Antibody recognition of a histidine-containing phosphotransfer protein

The target was a histidine-containing phosphotransfer protein from the mallow family, Malvaceae, and the sequence used may be a single domain of it. Its site was a largely helical surface that mixed charged and nonpolar side chains.

Target sequence: MAASSSREALNRELMDIIRSMEQEGMVDFHFRMVHGMKETNGPYFFASLLPTFCRDSAETFRYLASALGQTVLNYHNLVELSIKIKGSASSIGACRMADACDAVQRAAERREDKESLVTALNAAKQVFVGVQEKMNTLVQLERRIISRETAGP

Starting antibody Fv: VH: EVKLVESGGDLVKPGGSLKLSCAASGFSFDMNFMSWVRQTPDKRLEWVATISNIGNKKYYPDSVKGRFTISRDNAKNTLYLQMSSLKSEDTAMYYCARINLRGEPGMDYWGQGTTVTVSS VL: DIELTQSPSSLTVTAGEKVTMSCKSSQSLYKKLLDVDLLTWYQQKPGQPPKLLIYWASTRASGVPDRFTGSGSGRDFTLTISSVQAEDLAVYYCQNLDVSLITFGAGTKLELK

Folding the sequences together gives this model.
Amino acid sequence: MAASSSREALNRELMDIIRSMEQEGMVDFHFRMVHGMKETNGPYFFASLLPTFCRDSAETFRYLASALGQTVLNYHNLVELSIKIKGSASSIGACRMADACDAVQRAAERREDKESLVTALNAAKQVFVGVQEKMNTLVQLERRIISRETAGP
Amino acid sequence: EVKLVESGGDLVKPGGSLKLSCAASGFSFDMNFMSWVRQTPDKRLEWVATISNIGNKKYYPDSVKGRFTISRDNAKNTLYLQMSSLKSEDTAMYYCARINLRGEPGMDYWGQGTTVTVSS
Amino acid sequence: DIELTQSPSSLTVTAGEKVTMSCKSSQSLYKKLLDVDLLTWYQQKPGQPPKLLIYWASTRASGVPDRFTGSGSGRDFTLTISSVQAEDLAVYYCQNLDVSLITFGAGTKLELK
């Protein structure tokens, strides 16, 4: 990009992306409230929270995939890992991801076969990849907004 | 069908303690914030406590802070309110309410309430 | 603390009349980063728990009839019932829905003559 955008234009772009995520059902209103916590938790709150969420989620998905790769499934472990991702997604307002992880949890609780669990996990991972792409864009925008705030006088 | 059923309301003396329960069904309990709201005899609504979906954040007004504790057991789909150092002004109908943050923000479902009376 | 003042405390009207009631906040309820007013209206009929009526100051909840209209912004909010019906007899409460600090107005009681 040859020219930088104003702080106001960047904020509008960031809010438009959040509204679009809400409209397609990827996040709920709680996600917008989490963004608003910047006012009480400082300018870097949102920009640090989203990468931490994505990194921790990716790690837990890797553990789930590894657990499903075992010859004998540990259903208790699958339930625990699914609850962890579901709780994290719900806490940030990533409602589509939370619903997908709930489906993995319920399949594991019912002791469904490996094929069924892999199908549910792949669906949840696909949702996570979509969420992660949007959150990376939001983080880039938020960092640019912060740069304009700290650069002005 | 979303259903919230409060229980545990009773007559207690000032300074006493009481634990309220709210049994939830018909929705993903562990994905929702939950609140206790009370209605005093003069029909005023007073917020009492809110707990996050996984229980890691709890909020209280100054009037009950330090005396009341909200908690939840997501494995049992149950919300709790532990009340201590009860005062006559705590006399009310206590409602359990779901805070919907998905689509239509608000307390979209309420139980029928359980009555707490604090009296000598 | 945010205080919500509702007026009038009660209204007695004839069926079919237009009714307007007020909720005034001690502080602005507009959240710039959220781009909404966190003002919610509830209807409570006798012997029932409150029911969600309006959220974000002006958006009707699902199943709420068109005769209910929320309006206002910042610190001044209004609930209007364009043509009151018998089933509208209730107490109406406004609420600041900030999950860290939730407050209710004292209510406006609507009665029929």
């Amino acid at each position: 990009m040859a020219a930088s955008s104003s702080r106001e234009a960047l904020n509008r772009e960031l809010m438009d992306i959040i509204r679009s995520m809400e409209q397609e059902g990827m996040v709920d209103f709680h996600f917008r409230m989490v963004h608003g916590m910047k006012e009480t938790n400082g300018p870097y709150f949102f920009a640090s929270l989203l990468p931490t969420f994505c990194r921790d989620s990716a790690e837990t998905f890797r553990y789930l995939a590894s657990a499903l790769g075992q010859t004998v499934l540990n259903y208790h472990n699958l339930v625990e890992l699914s609850i962890k991702i579901k709780g994290s997604a719900s806490s940030i307002g990533a409602c589509r991801m939370a619903d997908a992880c709930d489906a993995v949890q319920r399949a594991a609780e019912r002791r469904e076969d490996k094929e069924s669990l892999v199908t549910a996990l792949n669906a949840a991972k696909q949702v996570f990849v979509g969420v992660q792409e949007k959150m990376n864009t939001l983080v880039q925008l938020e960092r640019r907004i912060i740069s304009r705030e700290t650069a002005g006088p | 069908e979303v259903k919230l059923v409060e229980s545990g309301g009773d007559l207690v003396k000032p300074g006493g303690s009481l634990k309220l329960s709210c049994a939830a069904s018909g929705f993903s309990f562990d994905m929702n914030f939950m609140s206790w709201v009370r209605q005093t005899p003069d029909k005023r609504l007073e917020w009492v406590a809110t707990i996050s979906n996984i229980g890691n954040k709890k909020y209280y007004p100054d009037s009950v802070k330090g005396r009341f504790t909200i908690s939840r057991d997501n494995a049992k789909n149950t919300l709790y309110l532990q009340m201590s150092s009860l005062k006559s002004e705590d006399t009310a109908m206590y409602y359990c309410a779901r805070i919907n943050l998905r689509g239509e923000p608000g307390m979209d479902y309420w139980g029928q309430g359980t009555t707490v009376t604090v009296s000598s | 603390d945010i205080e919500l003042t509702q007026s009038p405390s009660s209204l007695t009207v004839t069926a079919g009349e237009k009714v307007t009631m007020s909720c005034k906040s001690s502080q602005s309820l507009y959240k710039k980063l959220l781009d909404v007013d966190l003002l919610t209206w509830y209807q409570q009929k006798p012997g029932q728990p409150p029911k969600l009526l309006i959220y974000w100051a002006s958006t009707r909840a699902s199943g709420v009839p068109d005769r209910f209209t929320g309006s206002g912004s910042g610190r001044d909010f209004t609930l209007t019932i364009s043509s009151v019906q018998a089933e509208d007899l209730a107490v109406y409460y406004c609420q600041n829905l900030d999950v860290s600090l939730i407050t209710f107005g004292a209510g406006t009681k609507l009665e029929l003559k």

Antibody residues carry the prefix H: (heavy chain) or L: (light chain) and are numbered sequentially along each chain; unprefixed residues belong to the target. All structures and effects reported here were computed from predicted complexes, and none was measured. Each variant was built on the best design so far and compared with it.

Variant 1. H:Ser28Tyr + H:Leu101Phe put aromatic rings into two heavy-chain loops. H:Ser28, in CDR-H1, had only grazed Asp102, while H:Leu101, in CDR-H3, had rested against His30 and made a backbone hydrogen bond with Phe29. The variant ranked far lower. It yielded no reliable binding geometry; crowding was plausible, but neither ring could be singled out.

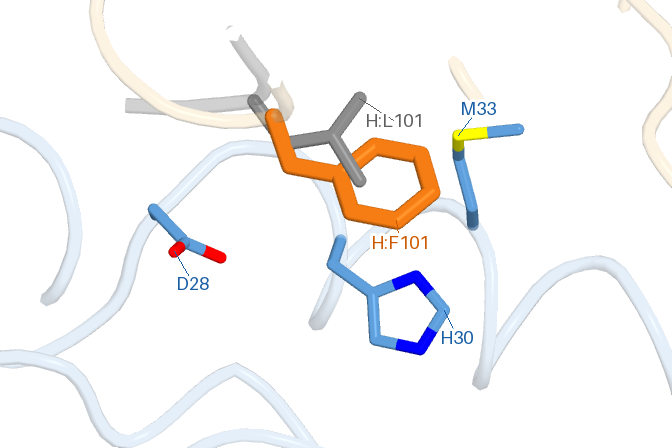
H:Leu101Phe near Asp28, His30 and Met33, with the old side chain gray, the new one orange and target residues blue. These views use one predicted model apiece and draw its polar contacts as dashes; a bond that most other predictions lack is treated as absent in the text.

Variant 2. H:Leu101His + L:Leu33Gly placed an imidazole beside His30 and removed a CDR-L1 side chain that had lain across His35, Gly36, Lys38 and Glu39. The pair was predicted to be deleterious, and the placement of the antibody became uncertain. Glycine gives up packing and loosens a loop, although the histidine may also have contributed.

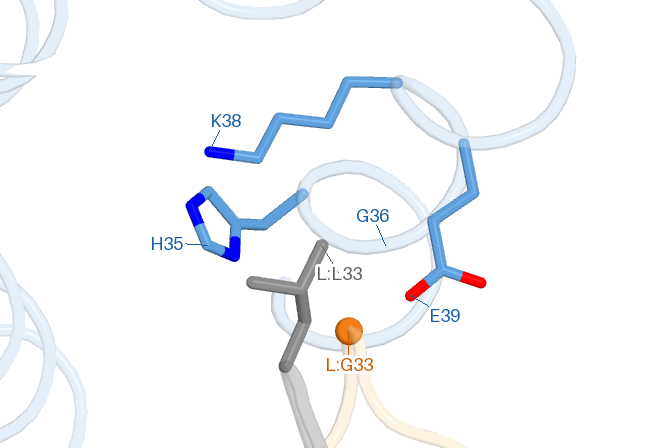
L:Leu33Gly with His35, Gly36, Lys38 and Glu39.

Variant 3. H:Asp30Glu lengthened the CDR-H1 side chain that had formed a salt bridge with Lys86. This was predicted to destabilize the complex severely, and no dependable pose emerged. Since the charge was conserved, the position probably depended on reach and geometry as well.

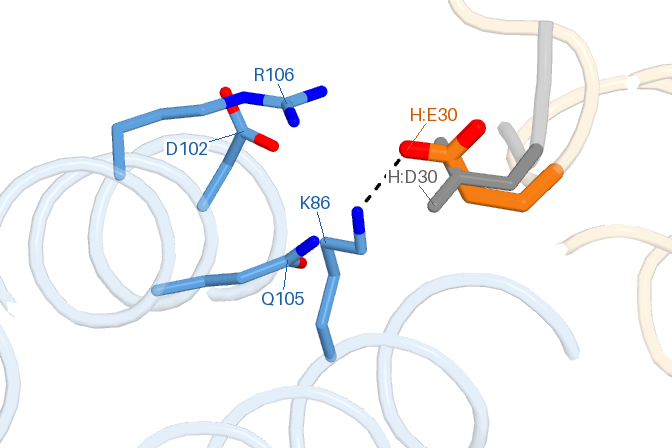
H:Asp30Glu with Lys86, Asp102, Gln105 and Arg106.

Variant 4. L:Leu34Val + L:Val36Tyr redistributed bulk within CDR-L1. L:Leu34 had touched Arg32 and Met33, with a backbone hydrogen bond to Arg32, and L:Val36 had touched Phe29. The variant ranked higher, and both mutations were carried forward. Each new residue packed against Phe29 and Arg32, the hydrogen bond survived, and L:Leu33 gained a backbone hydrogen bond to His35. The smaller valine may have let the loop settle while tyrosine covered more surface, but their contributions were not separated.

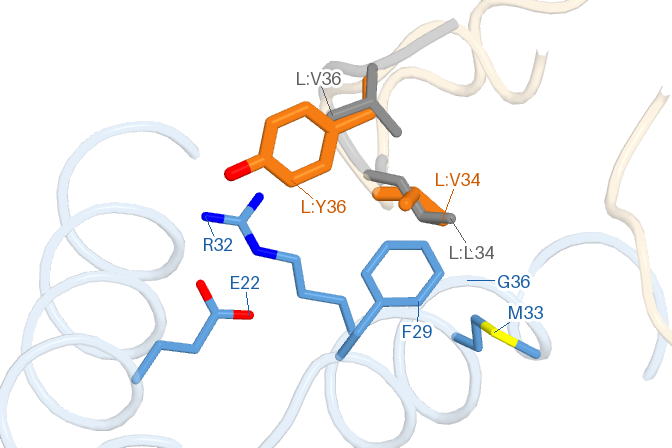
L:Leu34Val + L:Val36Tyr with Glu22, Phe29, Arg32, Met33 and Gly36.

Variant 5. H:Phe33Gln + H:Arg102Trp replaced a CDR-H1 ring that had leaned on His30 and a CDR-H3 arginine that had touched Cys95 and formed salt bridges with Asp28 and Asp99. A large fall in rank followed, with no trustworthy arrangement of the complex. Tryptophan could not pair with the aspartates and glutamine offered less nonpolar surface, so either loss might have been responsible.

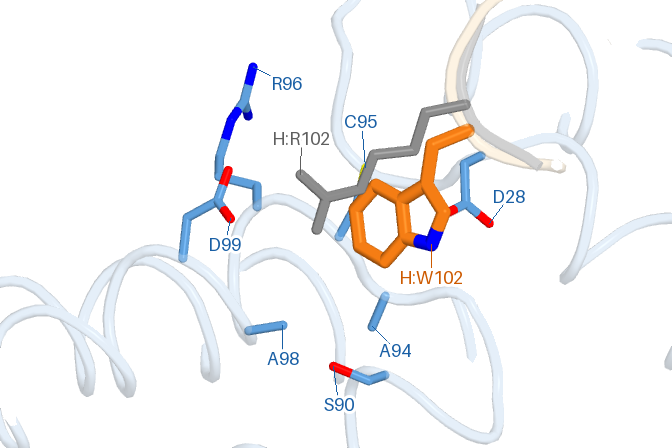
H:Arg102Trp laid onto the earlier design's pose, with nearby residues including Asp28, Cys95 and Asp99.

Variant 6. L:Trp56Met exchanged the CDR-L2 indole that had packed against Phe29 for a flexible, unbranched chain. The mutation was predicted to be highly damaging. The antibody could not be placed with confidence, and nonpolar character alone was apparently insufficient here.

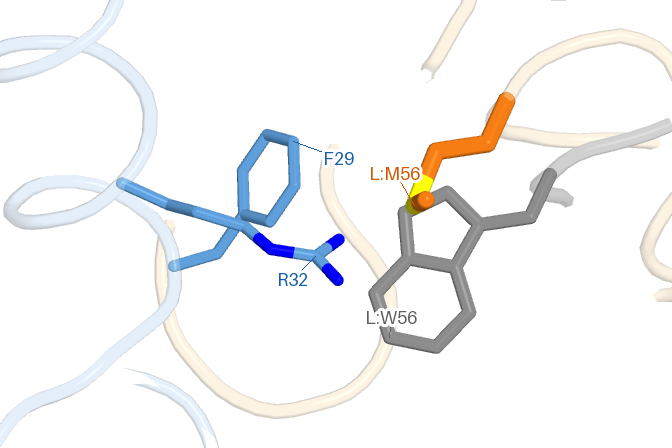
L:Trp56Met with Phe29 and Arg32.

Variant 7. H:Arg102Gln + L:Tyr36Phe neutralized the partner of Asp28 and Asp99 and removed the hydroxyl from the ring lying against Phe29 and Arg32. The variant ranked much worse and had no well-defined pose. Loss of the salt bridges seemed the likelier cause, although a role for the hydroxyl could not be excluded.

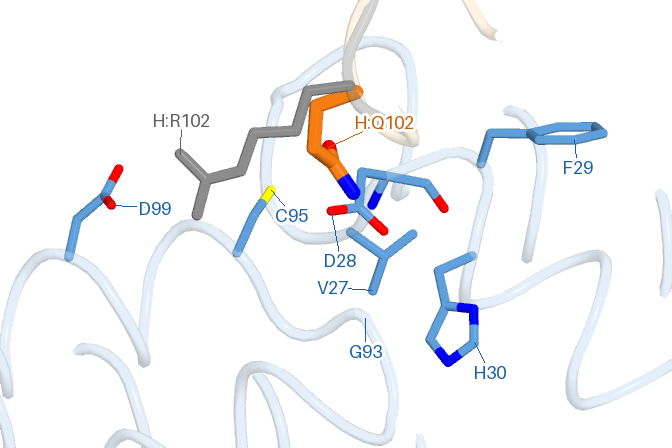
H:Arg102Gln laid onto the earlier design's pose, with nearby residues including Asp28, Phe29, Cys95 and Asp99.

Variant 8. L:Val34Tyr enlarged the residue that had packed against Phe29 and Arg32 and bonded to Arg32 through its backbone. The prediction was that this would be deleterious. Tyrosine kept contact with Arg32, reached Met15 and Ile18 and hydrogen-bonded to His35, but gave up Phe29 and the backbone bond. L:Leu33 lost its bond to His35 and its contact with Glu39, while H:Asp30 gained a salt bridge with Arg106 but came close to the like-charged Asp102. The large ring probably displaced the loop at a cost that the new contacts did not repay.

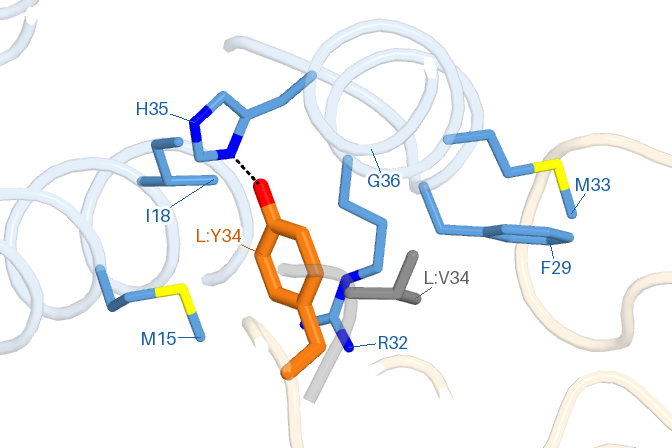
L:Val34Tyr with nearby residues including Met15, Ile18, Phe29, Arg32 and His35.

Variant 9. H:Asp30Ser removed the charge facing Lys86. The design ranked lower. Serine hydrogen-bonded to Lys86 through both side chain and backbone; contacts shifted elsewhere, with L:Tyr36 leaving Phe29 and L:Val99 leaving Met33. Together with the glutamate result, this suggested that the position needed both the negative charge and the short reach of aspartate.

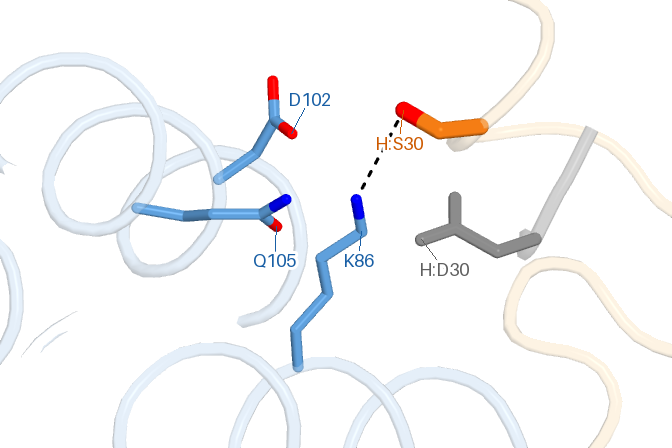
H:Asp30Ser with Lys86, Asp102 and Gln105.

Variant 10. H:Leu101Lys introduced a positive charge where leucine had touched His30 and Met33 and bonded to the Phe29 backbone. It was predicted to stabilize the complex and joined the best design so far. Lysine kept the backbone bond and His30 contact, packed against Asp28, and hydrogen-bonded to the side chain and backbone of Ser90. H:Met31 also gained contact with Ser90, while light-chain packing shifted partly from Phe29 toward Met33. A slender chain with a polar tip could probably reach partners unavailable to leucine or to the rings tried earlier.

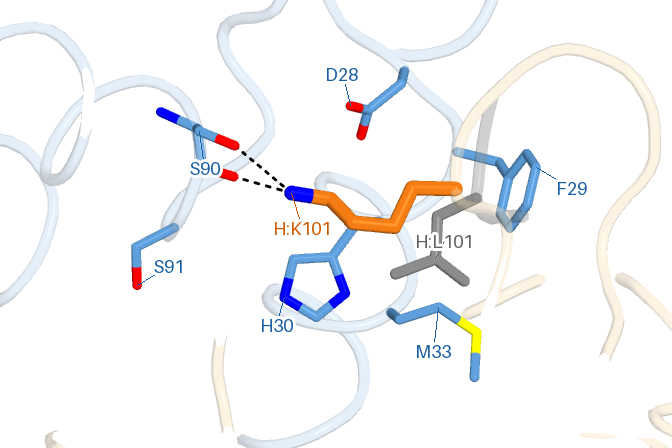
H:Leu101Lys with Asp28, Phe29, His30, Met33, Ser90 and Ser91.

Variant 11. H:Arg102Met + L:Trp56Leu installed two aliphatic side chains. The arginine had touched Asp28, hydrogen-bonded to the Cys95 backbone and paired with Asp99; the tryptophan had rested on Phe29. The combination ranked far worse, leaving the binding mode unresolved. Methionine could not reproduce the polar interactions of arginine, but this variant alone could not apportion the loss.

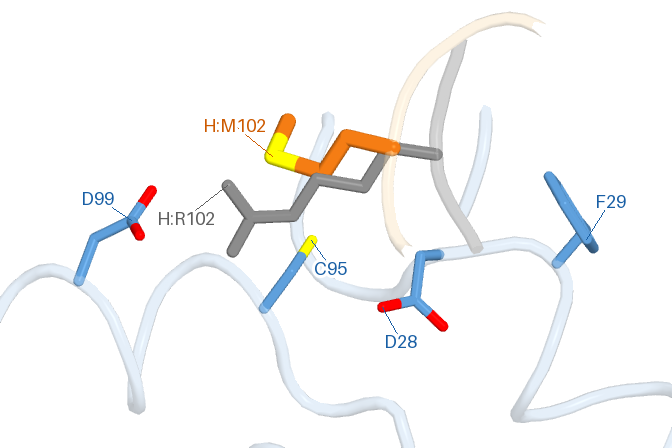
H:Arg102Met laid onto the earlier design's pose, with Asp28, Phe29, Cys95 and Asp99.

Variant 12. L:Leu33Ile moved the branch point of the residue that had spanned His35, Gly36, Lys38 and Glu39 and made a backbone bond to His35. Despite the unchanged size, it was predicted to be strongly destabilizing. No convincing pose was found. Branching next to the backbone may have disturbed the loop or its fit against the target helix.

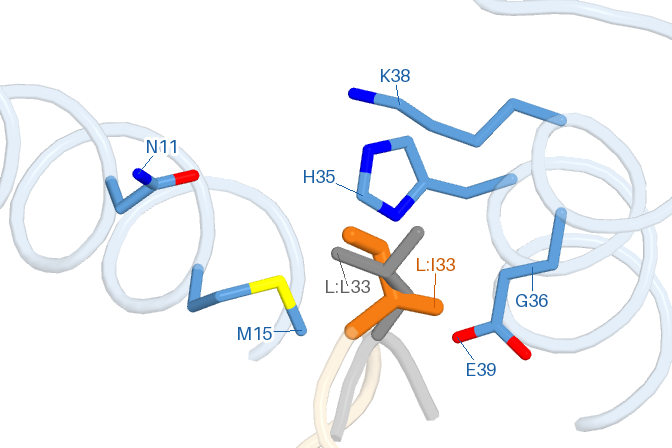
L:Leu33Ile with Asn11, Met15, His35, Gly36, Lys38 and Glu39.

Variant 13. H:Asn100Met altered a CDR-H3 residue that had made only glancing contact with Phe29. The rank dropped steeply. Methionine found no consistent partner on the target, and although neighboring residues gained interactions with Phe29, H:Met31 lost its hold on Ser90 and Ala98. The effect was probably indirect, through the shape of the heavy-chain loops.

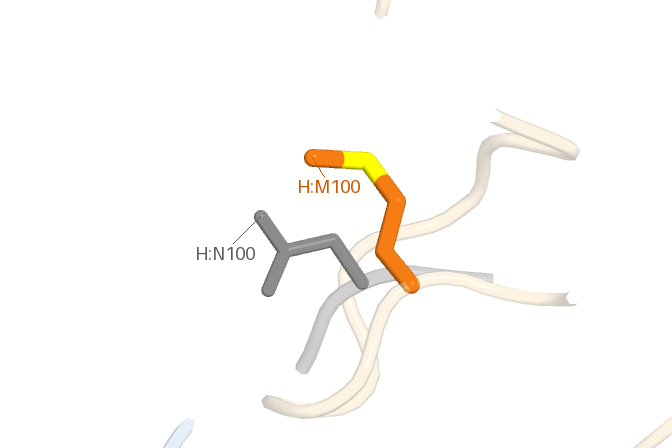
H:Asn100Met, with no target residue close enough to be drawn.

Variant 14. H:Asn100Leu replaced the same asparagine, at the edge of Phe29, with a nonpolar residue of similar shape. It was predicted to be very damaging, and the complex had no reliable geometry. Target contacts explained little, but the two results suggested that the polar amide supported the loop.

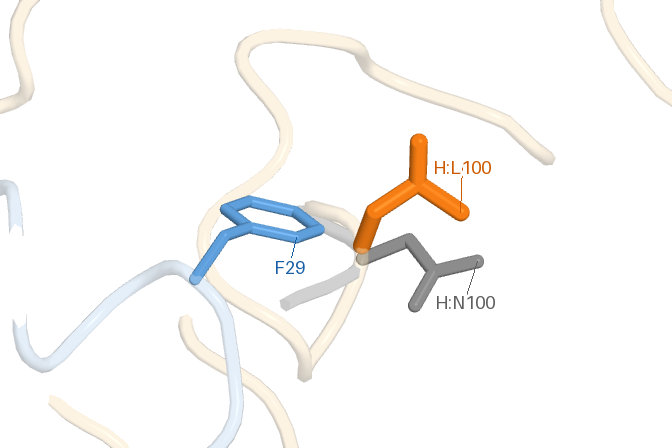
H:Asn100Leu laid onto the earlier design's pose, with Phe29.

Variant 15. L:Trp56Leu, on its own, reduced the side chain lying against Phe29. It was predicted to be advantageous and was retained. Leucine still touched Phe29, L:Val34 and L:Tyr36 regained contact with that ring, and L:Val99 returned to Met33. A compact, branched residue may have left room for its neighbors while holding its shape better than methionine, although methionine had been tried before H:Lys101 was present. The result also implicated H:Arg102Met in the loss seen in variant 11.

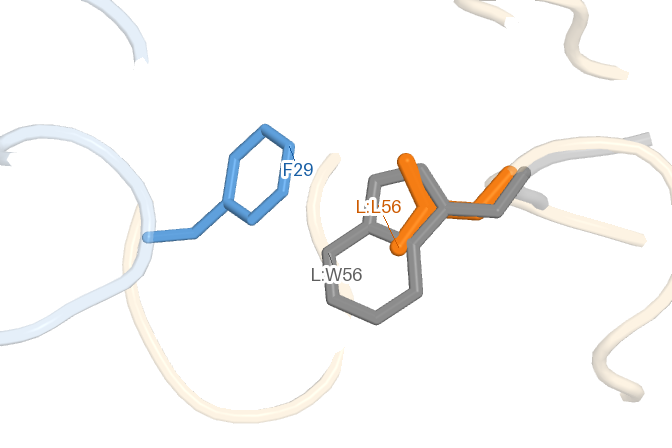
L:Trp56Leu with Phe29.

The best design overall carried H:Leu101Lys + L:Leu34Val + L:Val36Tyr + L:Trp56Leu. It ranked far higher than the starting antibody, and its interface was predicted with confidence.

Final sequence: VH: EVKLVESGGDLVKPGGSLKLSCAASGFSFDMNFMSWVRQTPDKRLEWVATISNIGNKKYYPDSVKGRFTISRDNAKNTLYLQMSSLKSEDTAMYYCARINKRGEPGMDYWGQGTTVTVSS VL: DIELTQSPSSLTVTAGEKVTMSCKSSQSLYKKLVDYDLLTWYQQKPGQPPKLLIYLASTRASGVPDRFTGSGSGRDFTLTISSVQAEDLAVYYCQNLDVSLITFGAGTKLELK

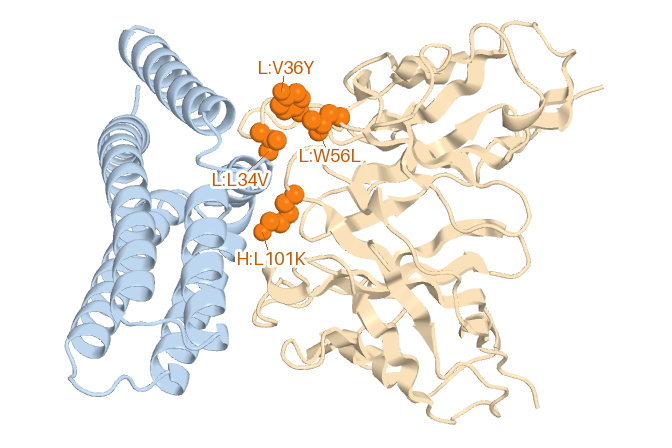
The final complex, with the target pale blue, the antibody pale orange and side chains that differ from the start shown as orange spheres.

The predictions favored close nonpolar packing around Phe29 and Met33. Phe29 was enclosed by H:Pro105, a small branched residue at L:34, tyrosine at L:36 and leucine at L:56, while L:Val34, L:Leu38 and L:Val99 covered Met33. Alongside, leucine at L:33 fitted the helix around His35, and H:Phe33 met His30.

The polar surface called for side chains of the right charge and length: aspartate at H:30 for Lys86, lysine at H:101 for Ser90, and arginine at H:102 for Asp99. L:Asp35, which was never varied, paired with Arg19. Every variant lacking H:Arg102 ranked far lower, although each carried a second mutation.

The predictions argued against a bulky ring at L:34, methionine at L:56, nonpolar replacements for H:Asn100 and, less conclusively, rings at H:101. Even the conservative exchanges H:Asp30Glu and L:Leu33Ile were strongly disfavored, so the modelled site required a match in shape as well as in chemistry.